Designing an antibody Fv against ribosomal protein bS16

This site on small ribosomal subunit protein bS16, from Yersinia pseudotuberculosis serotype I, poses a problem of mixed chemistry. Aromatic and aliphatic side chains lie among arginines, a lysine and an aspartate, alongside a loop with exposed backbone. A binder has to cover the greasy surfaces without stranding the polar groups that it takes out of water. Every structure and every effect on binding described here is predicted by computation, not measured.

Target sequence: MVTIRLARGGAKKRPFYQVVVTDSRNARDGRFIERVGFFNPIASGQAEALRLDLDRIEHWIGLGATVSDRVSVLIKDAKKAA

Starting Fv: VH: EVQLVQSGAEVKKPGSSVKVSCKASGGSFSLVIFSWVRQAPGQGLEWMGAILPGEDETNYAQKFQGRVTITADESTSTAYMELSSLRSEDTAVYYCARGIIGRPNILYWGQGTLVTVSS VL: NFMLTQPHSVSESPGKTVTISCTRSSGNIGSDYVQWYQQRPGSAPTTVIYEHNKRPSGVPDRFSGSIDSSSNSASLTISGLKTEDEADYYCQSFDGETGEVIFGGGTKLTVL

Backbone model:
């Protein structure tokens, strides 16, 4: 099953998330098919807080990928801001 | 619009614990940072710690490490701060504050909760 | 952690301009975003400046923020002072190493 989900990165106490397309059979940390964005909930420096490649996300959904609840929240927010 | 409503004032004895609640409305509850900040009478703002609900990532100020516990309940959209081993110098107004997705540095603040520690 | 140092108090007449400084003790002021909060007596703080120099919706444009790398400081400038601007003002930044939030000591603004 192909899923679009958050992958935890960043440092301890400084979470940073990549938005990744994964296969559930290989859904361990560091294994993914494609990175389609990022989410920085802290964004304390010069970094951008949220970026999604909506075209790539729609492509994978069209191929039958499921979207995690957390990524669904981010997509909704990104579309509201556009 | 984002609103934070905190629980009511409390009077506590030294050595006890207090748990303050912060109910959020208007916007997503998960994936935003909730911070707890206190202010002793006549003094400045002091950050205690924060949580990222949904991921349950916490970070505590060194001063409060071991005495503070910050939690969140997504089902009720409520963040909590518990401070244990209370002392008279813990008398303060306790605020919760949160950002928004995409603009985490704009903080919205609760009304504050007065906690008085006296014998 | 670094410290953010603010003057204890400032005063100025209505209609004039005031600047409140916020000096970072170590590291670079530009490395971590600076926010400014206004707190009127008996009230919760509100954000007047975020990310060094941006205003939230509803904050008048007479409030402005800046940073200066040479003095390692941030500044809040309030022009056209009004009596309702009388409040405590706090700067805030982040320690990028620990993830901790750092507040300045606060400045009491009196409008005479």
């Amino acid at each position: 099953m192909v899923t679009i989900r958050l992958a935890r990165g960043g440092a301890k106490k400084r979470p940073f998330y990549q938005v990744v397309v994964t296969d559930s059979r290989n859904a361990r940390d560091g294994r993914f098919i494609e990175r389609v964005g990022f989410f920085n909930p802290i964004a304390s420096g010069q970094a951008e807080a949220l970026r999604l490649d909506l075209d790539r996300i729609e492509h994978w959904i069209g191929l039958g990928a499921t979207v995690s609840d957390r990524v669904s929240v981010l997509i909704k927010d990104a579309k509201k801001a556009a | 619009e984002v609103q934070l409503v905190q629980s009511g004032a409390e009077v506590k004895k030294p050595g006890s614990s207090v748990k303050v609640s912060c109910k959020a409305s208007g916007g997503s509850f998960s994936l935003v940072i909730f911070s707890w900040v206190r202010q002793a009478p006549g003094q400045g703002l002091e950050w205690m710690g924060a949580i990222l609900p949904g991921e349950d990532e916490t970070n505590y100020a060194q001063k409060f490490q071991g005495r503070v516990t910050i939690t969140a309940d997504e089902s009720t959209s409520t963040a909590y701060m518990e401070l244990s081993s209370l002392r008279s110098e813990d008398t303060a107004v306790y605020y919760c504050a949160r950002g928004i997705i995409g603009r985490p540095n704009i903080l919205y603040w609760g009304q504050g909760t007065l906690v008085t520690v006296s014998s | 952690n670094f410290m953010l140092t603010q003057p204890h108090s400032v005063s100025e007449s209505p209609g004039k301009t005031v600047t409140i400084s916020c000096t970072r003790s170590s590291g670079n002021i530009g490395s971590d975003y600076v926010q400014w909060y206004q707190q009127r007596p008996g009230s919760a703080p509100t954000t007047v400046i975020y990310e060094h120099n941006k205003r939230p919706s509803g904050v008048p444009d007479r409030f402005s923020g800046s940073i200066d790398s040479s003095s390692n400081s941030a500044s809040l400038t309030i022009s056209g002072l009004k009596t309702e601007d009388e409040a405590d003002y706090y700067c805030q930044s982040f320690d990028g190493e620990t993830g901790e939030v750092i507040f300045g000591g606060g400045t009491k603004l009196t409008v005479l």

Numbering is sequential along each chain. Binder residues carry a VH or VL label, and unlabelled residues belong to the target. Each round edits the parent, the best design so far.

Round 1. The edits are VH E55F, VH G99P, VL G99L and VL V101L. VH E55, in CDR-H2, lies against Y17 and forms a salt bridge with R70, VL G99 grazes R14, and the other two make no steady contact. The set is predicted to diminish binding. VH F55 covers L6, Y17 and R70, and VL L99 reaches R14 and I42, but the salt bridge goes and the pose shifts. That rearrangement may cost more than the new packing returns.

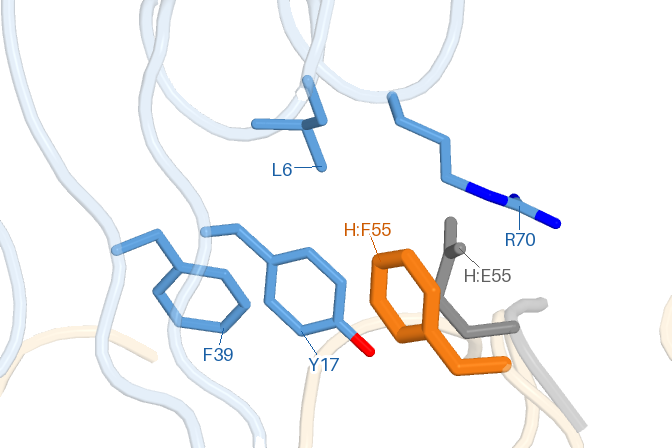
VH E55F beside L6, Y17, F39 and R70, with the old side chain gray, the new one orange and target residues blue. Throughout, dashed lines are the polar contacts of just the one model drawn; a bond that most other predictions lack is treated as absent in the text.

Round 2. VH I33P, VH D56G and VH E57D come with VL G96D. VH I33 brushes P41 and I42, VH D56 has no steady partner, VH E57 pairs with R8 and hydrogen-bonds to Y17, and the VL G96 backbone bonds to R14. Predicted binding is essentially unchanged, so the parent stays. The shorter VH D57 keeps R8 but loses Y17, while VL D96 adds a salt bridge with R14. Gains and losses plausibly cancel.

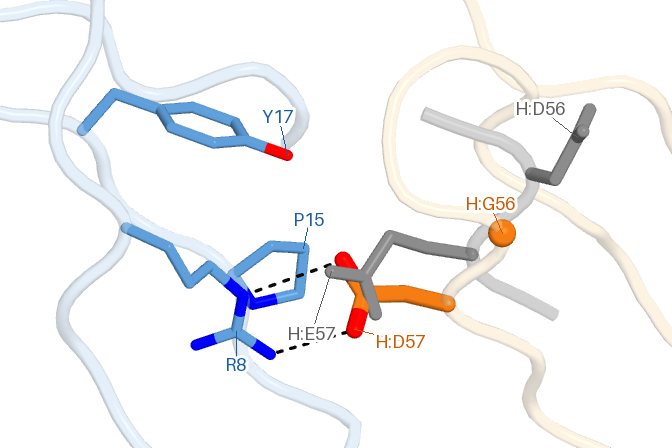
VH E57D and VH D56G with R8, P15 and Y17.

Round 3. VH S28V replaces a CDR-H1 serine that only skims V73. This edit is predicted to diminish binding. Valine rests against V73, but across the interface VL Y33 loses its packing and hydrogen bond with G45. The CDR-H2 glutamates gain polar contacts, however, so the contacts give no clear explanation.

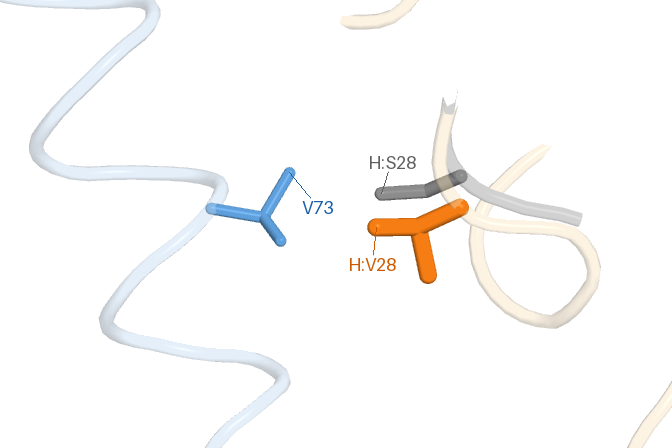
VH S28V beside V73, with the old binder laid onto the new pose.

Round 4. VH E55V and VH E57W replace the acids paired with R70 and R8, while VL Y33H and VL F94Q replace aromatics lying on S44 to Q46 and on S44, respectively. Binding is predicted to hold about level, and the parent is kept. VH V55 touches Y17 and R70, VH W57 meets P15, and VL H33 keeps the bond to G45, while VL Q94 makes little contact. Both salt bridges can apparently be spared here, perhaps because new packing on P15, P41 and L74 compensates.

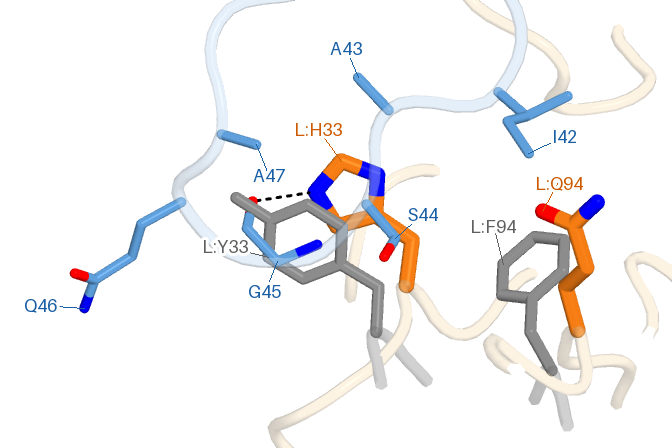
VL Y33H and VL F94Q with the target loop from I42 to A47.

Round 5. This round combines VH I33P, VH E55M, VH D56G and VL G99L. Of the old residues, only VH E55 is well engaged, with Y17 and R70. Together they are predicted to diminish binding. Methionine spreads over L6, Y17 and R70 and leucine over R14 and I42, but VH L52 leaves Y17, VH N59 leaves K13, and VL Y33 loses its bond to G45. These losses echo round 1 and may outweigh the gains, though no single edit can be blamed.

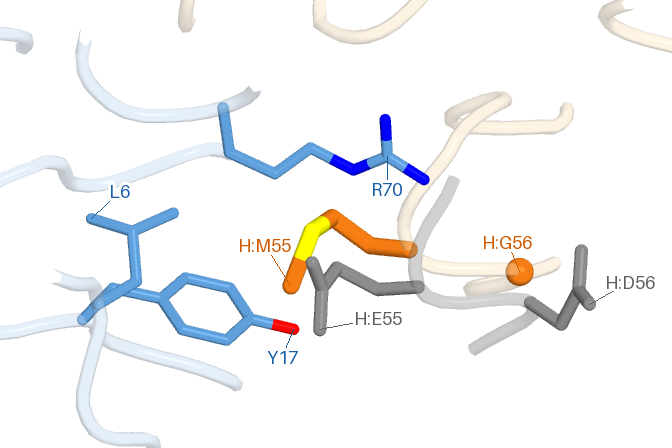
VH E55M and VH D56G with L6, Y17 and R70.

Round 6. VH E55Y is joined by VL S31E, VL Y33N and VL G96Y. In the parent, VH E55 holds Y17 and R70, VL S31 grazes G45, VL Y33 grips S44 to Q46, and VL G96 bonds to R14. The combination is predicted to diminish binding sharply. No reliable pose emerges, so there are no new contacts to read. Disturbing three contact regions at once may simply be too much.

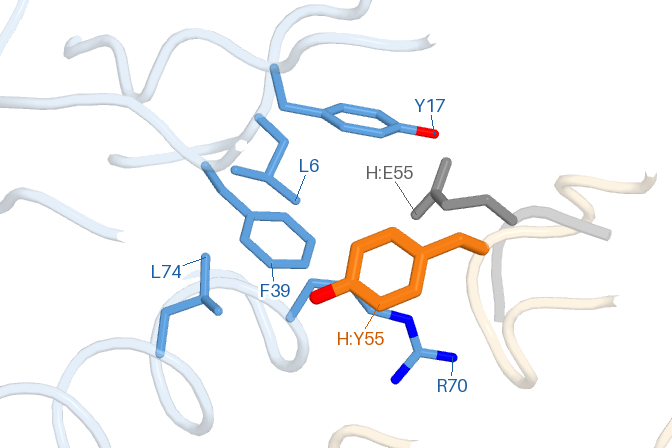
VH E55Y with L6, Y17, F39, R70 and L74.

Round 7. VH I101V trims one carbon from a CDR-H3 residue that leans on D77. In the prediction, this probably diminishes binding. Valine still touches D77, and the changes elsewhere are mixed: VH R103 gains a salt bridge with D77, while VL Y33 loses its bond to G45. The contacts leave the cause open.

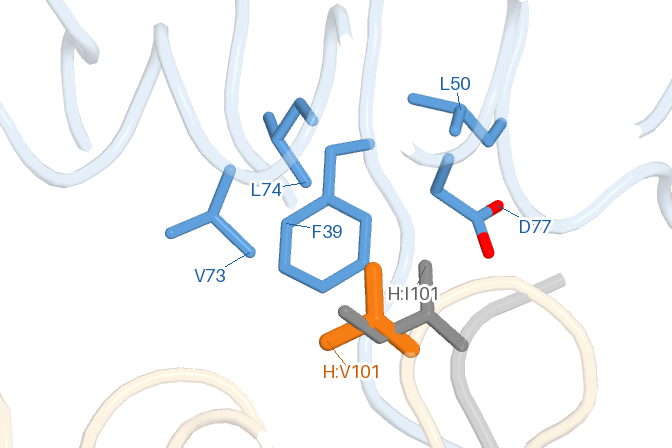
VH I101V with F39, V73, L74 and D77.

Round 8. VH P104V changes the CDR-H3 proline nestled against P41, I42, A43 and A49. It is predicted to diminish binding, with some doubt. Valine retains only I42, and the CDR-L1 contacts with S44 and G45 rearrange. Proline's compact ring and restrained backbone may be what fit CDR-H3 to this target loop.

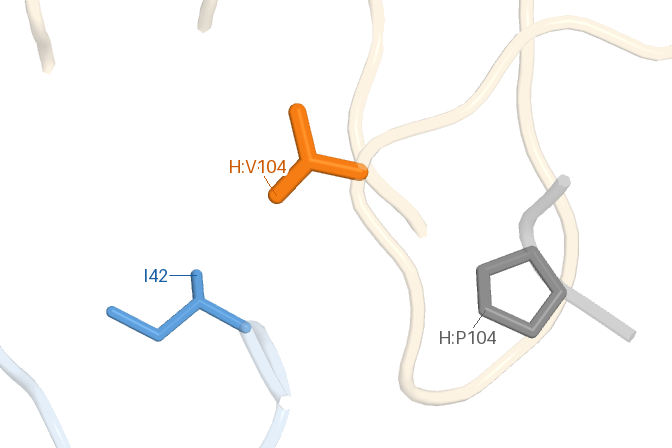
VH P104V beside I42, with the old binder superposed on the new pose.

Round 9. The edits are VH L31F, VH N59Y, VL H52Y and VL F94L. VH L31, in CDR-H1, sits among F39, R70, V73 and L74, while the others touch K13, Q46 (faintly) and S44, respectively. Predicted binding is greatly diminished, and the complex cannot be placed with confidence. A phenyl ring might crowd the leucine's niche, but the other three edits could equally be responsible.

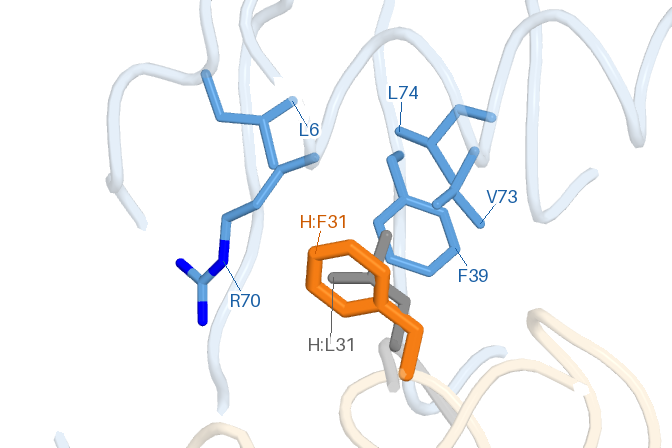
VH L31F with L6, F39, R70, V73 and L74.

Round 10. VH P104E puts an acid in place of the proline that contacts P41, I42, A43 and A49. On its own, it is predicted to diminish binding severely. The Fv finds no dependable pose. A likely reading is that glutamate both releases the backbone restraint and brings a charge to nonpolar side chains that cannot pair with it, which would explain why valine is the milder change.

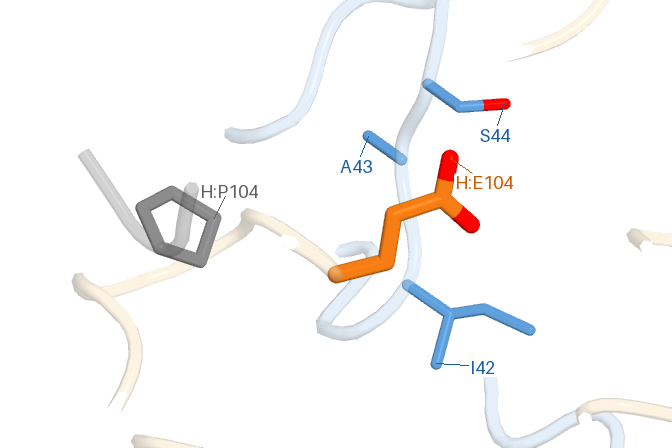
VH P104E with I42, A43 and S44, the old binder laid onto the new pose.

Round 11. VH I101R exchanges the isoleucine lying against D77 for arginine. The edit is predicted to boost binding, and this design becomes the parent. VH R101 forms a salt bridge with D77 and also lies along F39 and V73, while VH L31 trades V73 for L6. Arginine seems to suit both halves of this spot, with methylenes for the hydrophobic surface and a charged tip for the acid. The valine of round 7 has neither the reach nor the charge.

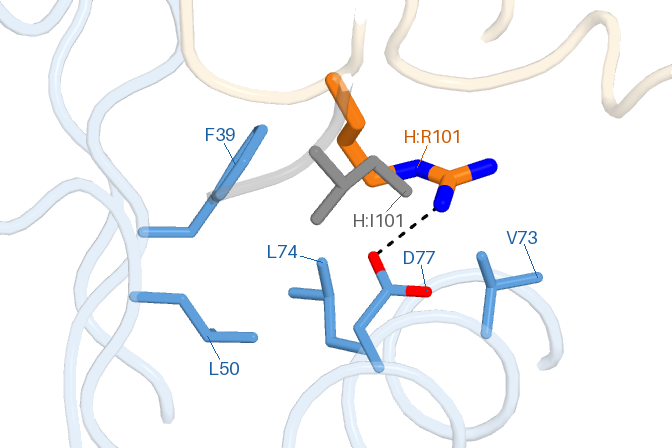
VH I101R with F39, V73, L74 and D77.

Round 12. VH I33L moves the branch point of a side chain that lightly touches P41 and I42. No appreciable change in binding is predicted, and the parent stands. Leucine settles against I42, but VH R101 loses its packing on D77 and VH R103 its packing on A43. It looks like an even exchange.

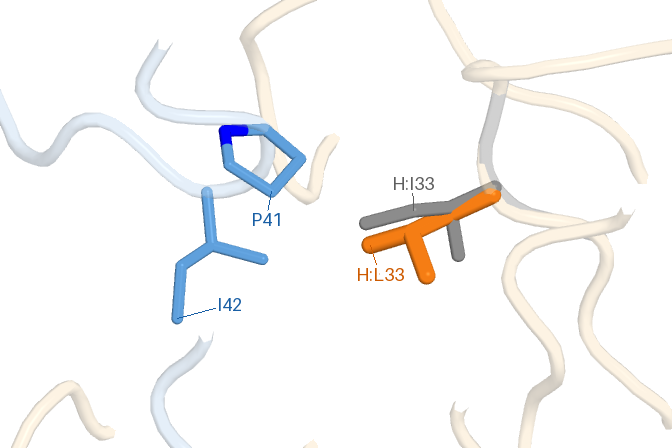
VH I33L beside P41 and I42.

Round 13. VH E55M and VH N105Y accompany VL Y33W and VL G96N. In this parent, VH E55 still engages Y17 and R70, VH N105 has no steady contact, VL Y33 holds G45, and VL G96 only grazes R14. The four are predicted to boost binding and are all carried forward. VH M55 covers L6, Y17 and R70, VL W33 preserves the G45 contacts, and VL N96 makes a backbone hydrogen bond to R14, while VH Y105 stays unengaged. VH E57 also gains packing on Y17. Fuller coverage around Y17 and the bond to R14 may both help, but the same methionine appears in round 5, so its value is unresolved.

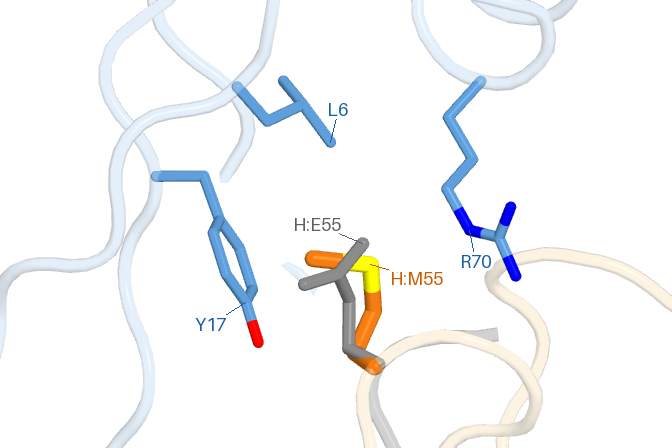
VH E55M with L6, Y17 and R70.

Round 14. VH I33L is combined with three CDR-L3 edits, VL E97D, VL G99L and VL V101L. The old residues are marginal: VH I33 skims P41 and I42, VL E97 skims R14, VL G99 skims K13, and VL V101 has no steady partner. This set is predicted to boost binding slightly and becomes the parent. VL L99 now lies on R14 and I42, and VL N96 and VL D32 gain hydrogen bonds to R14 and S44, respectively. The other edited residues make little or no contact. A snugger CDR-L3 is a plausible cause, although VL G99L does not rescue rounds 1 and 5.

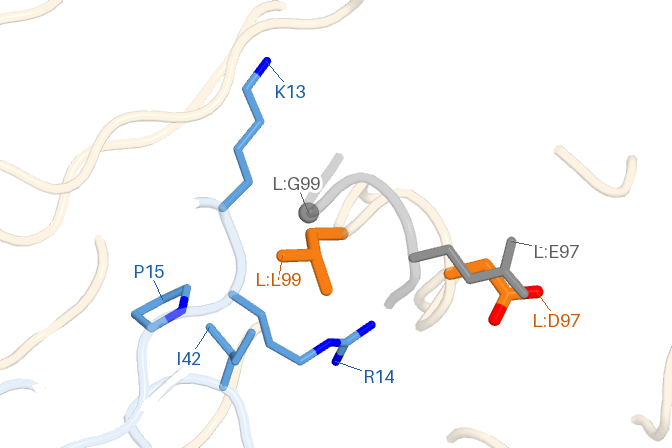
VL G99L and VL E97D with K13, R14, P15 and I42.

Round 15. The edits are VH L31W, VH M55I, VH E57W and VL N96E. VH L31 sits among L6, F39, R70 and L74, VH M55 covers Y17 and R70, VH E57 engages R8, P15 and Y17, and VL N96 bonds to R14. The prediction is for strongly diminished binding. VH W31 extends to Y17 and P41 but leaves L74, VH I55 moves to P15, and VH W57 gives up R8 and Y17. VL E96 gains a salt bridge with R14, while framework residue VH E74 loses its own with R70. Since VH E57W is tolerated in round 4, one suspicion is that VH W31 displaces CDR-H2 from Y17, though that edit is never tested alone.

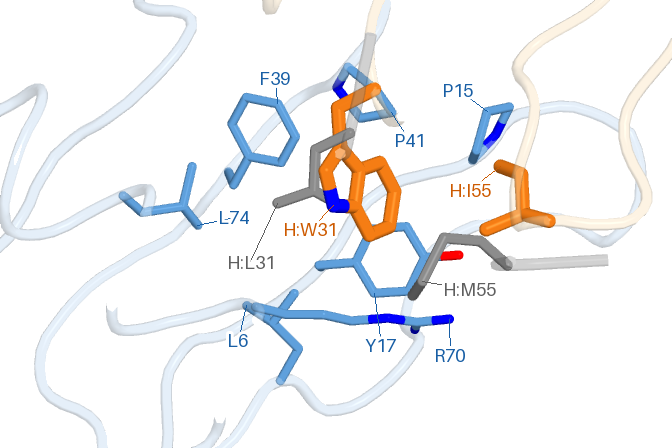
VH L31W and VH M55I with L6, P15, Y17, F39, P41, R70 and L74.

Round 16. VH G102V and VH R103G come with the reversions VL N96G and VL L99G. VH G102 and VH R103 pair backbone to backbone with A43 and P41, respectively, and VH R103 also bonds to the backbone of A43, G45 and A47. Both VL residues contact R14, and VL L99 touches I42 too. These edits are predicted to diminish binding by a wide margin. VH V102 packs against F39, P41, A43 and A49 but loses its hydrogen bond, VH G103 keeps only the P41 bond, and the VL glycines surrender their side-chain contacts. Added hydrophobic contact apparently cannot repay the combined losses.

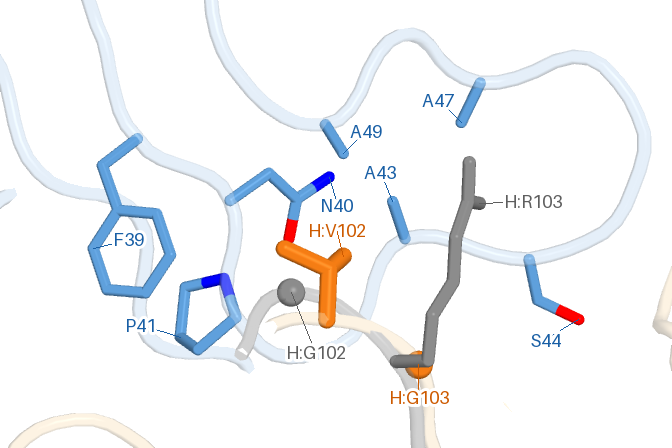
VH G102V and VH R103G with F39, P41, A43, A47 and A49.

The best design overall is that of round 14, which carries VH I33L, VH E55M, VH I101R, VH N105Y, VL Y33W, VL G96N, VL E97D, VL G99L and VL V101L. Together these edits are predicted to boost binding greatly over the start, and the interface is modelled with confidence.

Final Fv: VH: EVQLVQSGAEVKKPGSSVKVSCKASGGSFSLVLFSWVRQAPGQGLEWMGAILPGMDETNYAQKFQGRVTITADESTSTAYMELSSLRSEDTAVYYCARGIRGRPYILYWGQGTLVTVSS VL: NFMLTQPHSVSESPGKTVTISCTRSSGNIGSDWVQWYQQRPGSAPTTVIYEHNKRPSGVPDRFSGSIDSSSNSASLTISGLKTEDEADYYCQSFDNDTLELIFGGGTKLTVL

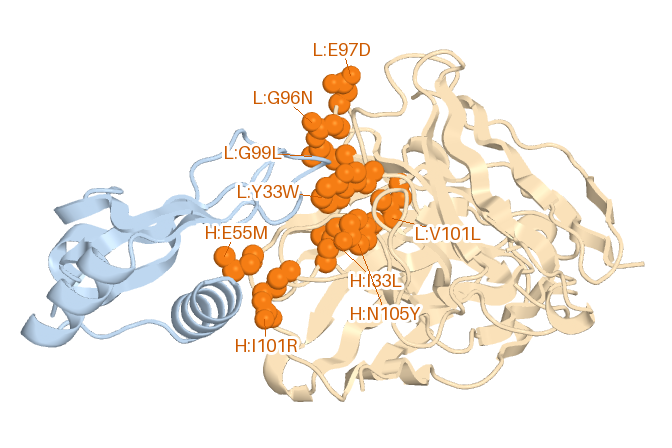
The whole final complex, with the target pale blue, the binder pale orange and the side chains that differ from the start as orange spheres.

What the predictions favor most clearly is a long, positive side chain at VH 101, where arginine pairs with D77 while lying on F39 and V73. Next to it, they favor keeping VH G102 and VH R103, which hydrogen-bond to the target backbone between P41 and A47, and the compact VH P104 against I42. The surface formed by L6, Y17, F39, R70 and L74 takes moderately sized hydrophobic residues, VH L31 and VH M55, with VH E57 and VH E74 supplying acids for R8 and R70. On the other chain, VL N96 offers hydrogen bonds to R14, and VL L99, VL F94 and VL W33 cover R14, I42, S44 and G45. Apart from VH 101 and VH 104, these preferences rest on grouped edits or on modelled contacts alone.

The predictions argue against an acid at VH 104 and valine at VH 28, and more tentatively against valine at VH 101 or VH 104, aromatics at VH 31 or VH 55, and removing the VH R103 side chain. Extra hydrophobic contact is no dependable gain on this target. The favored designs add it while keeping partners for D77, R14 and the exposed loop backbone.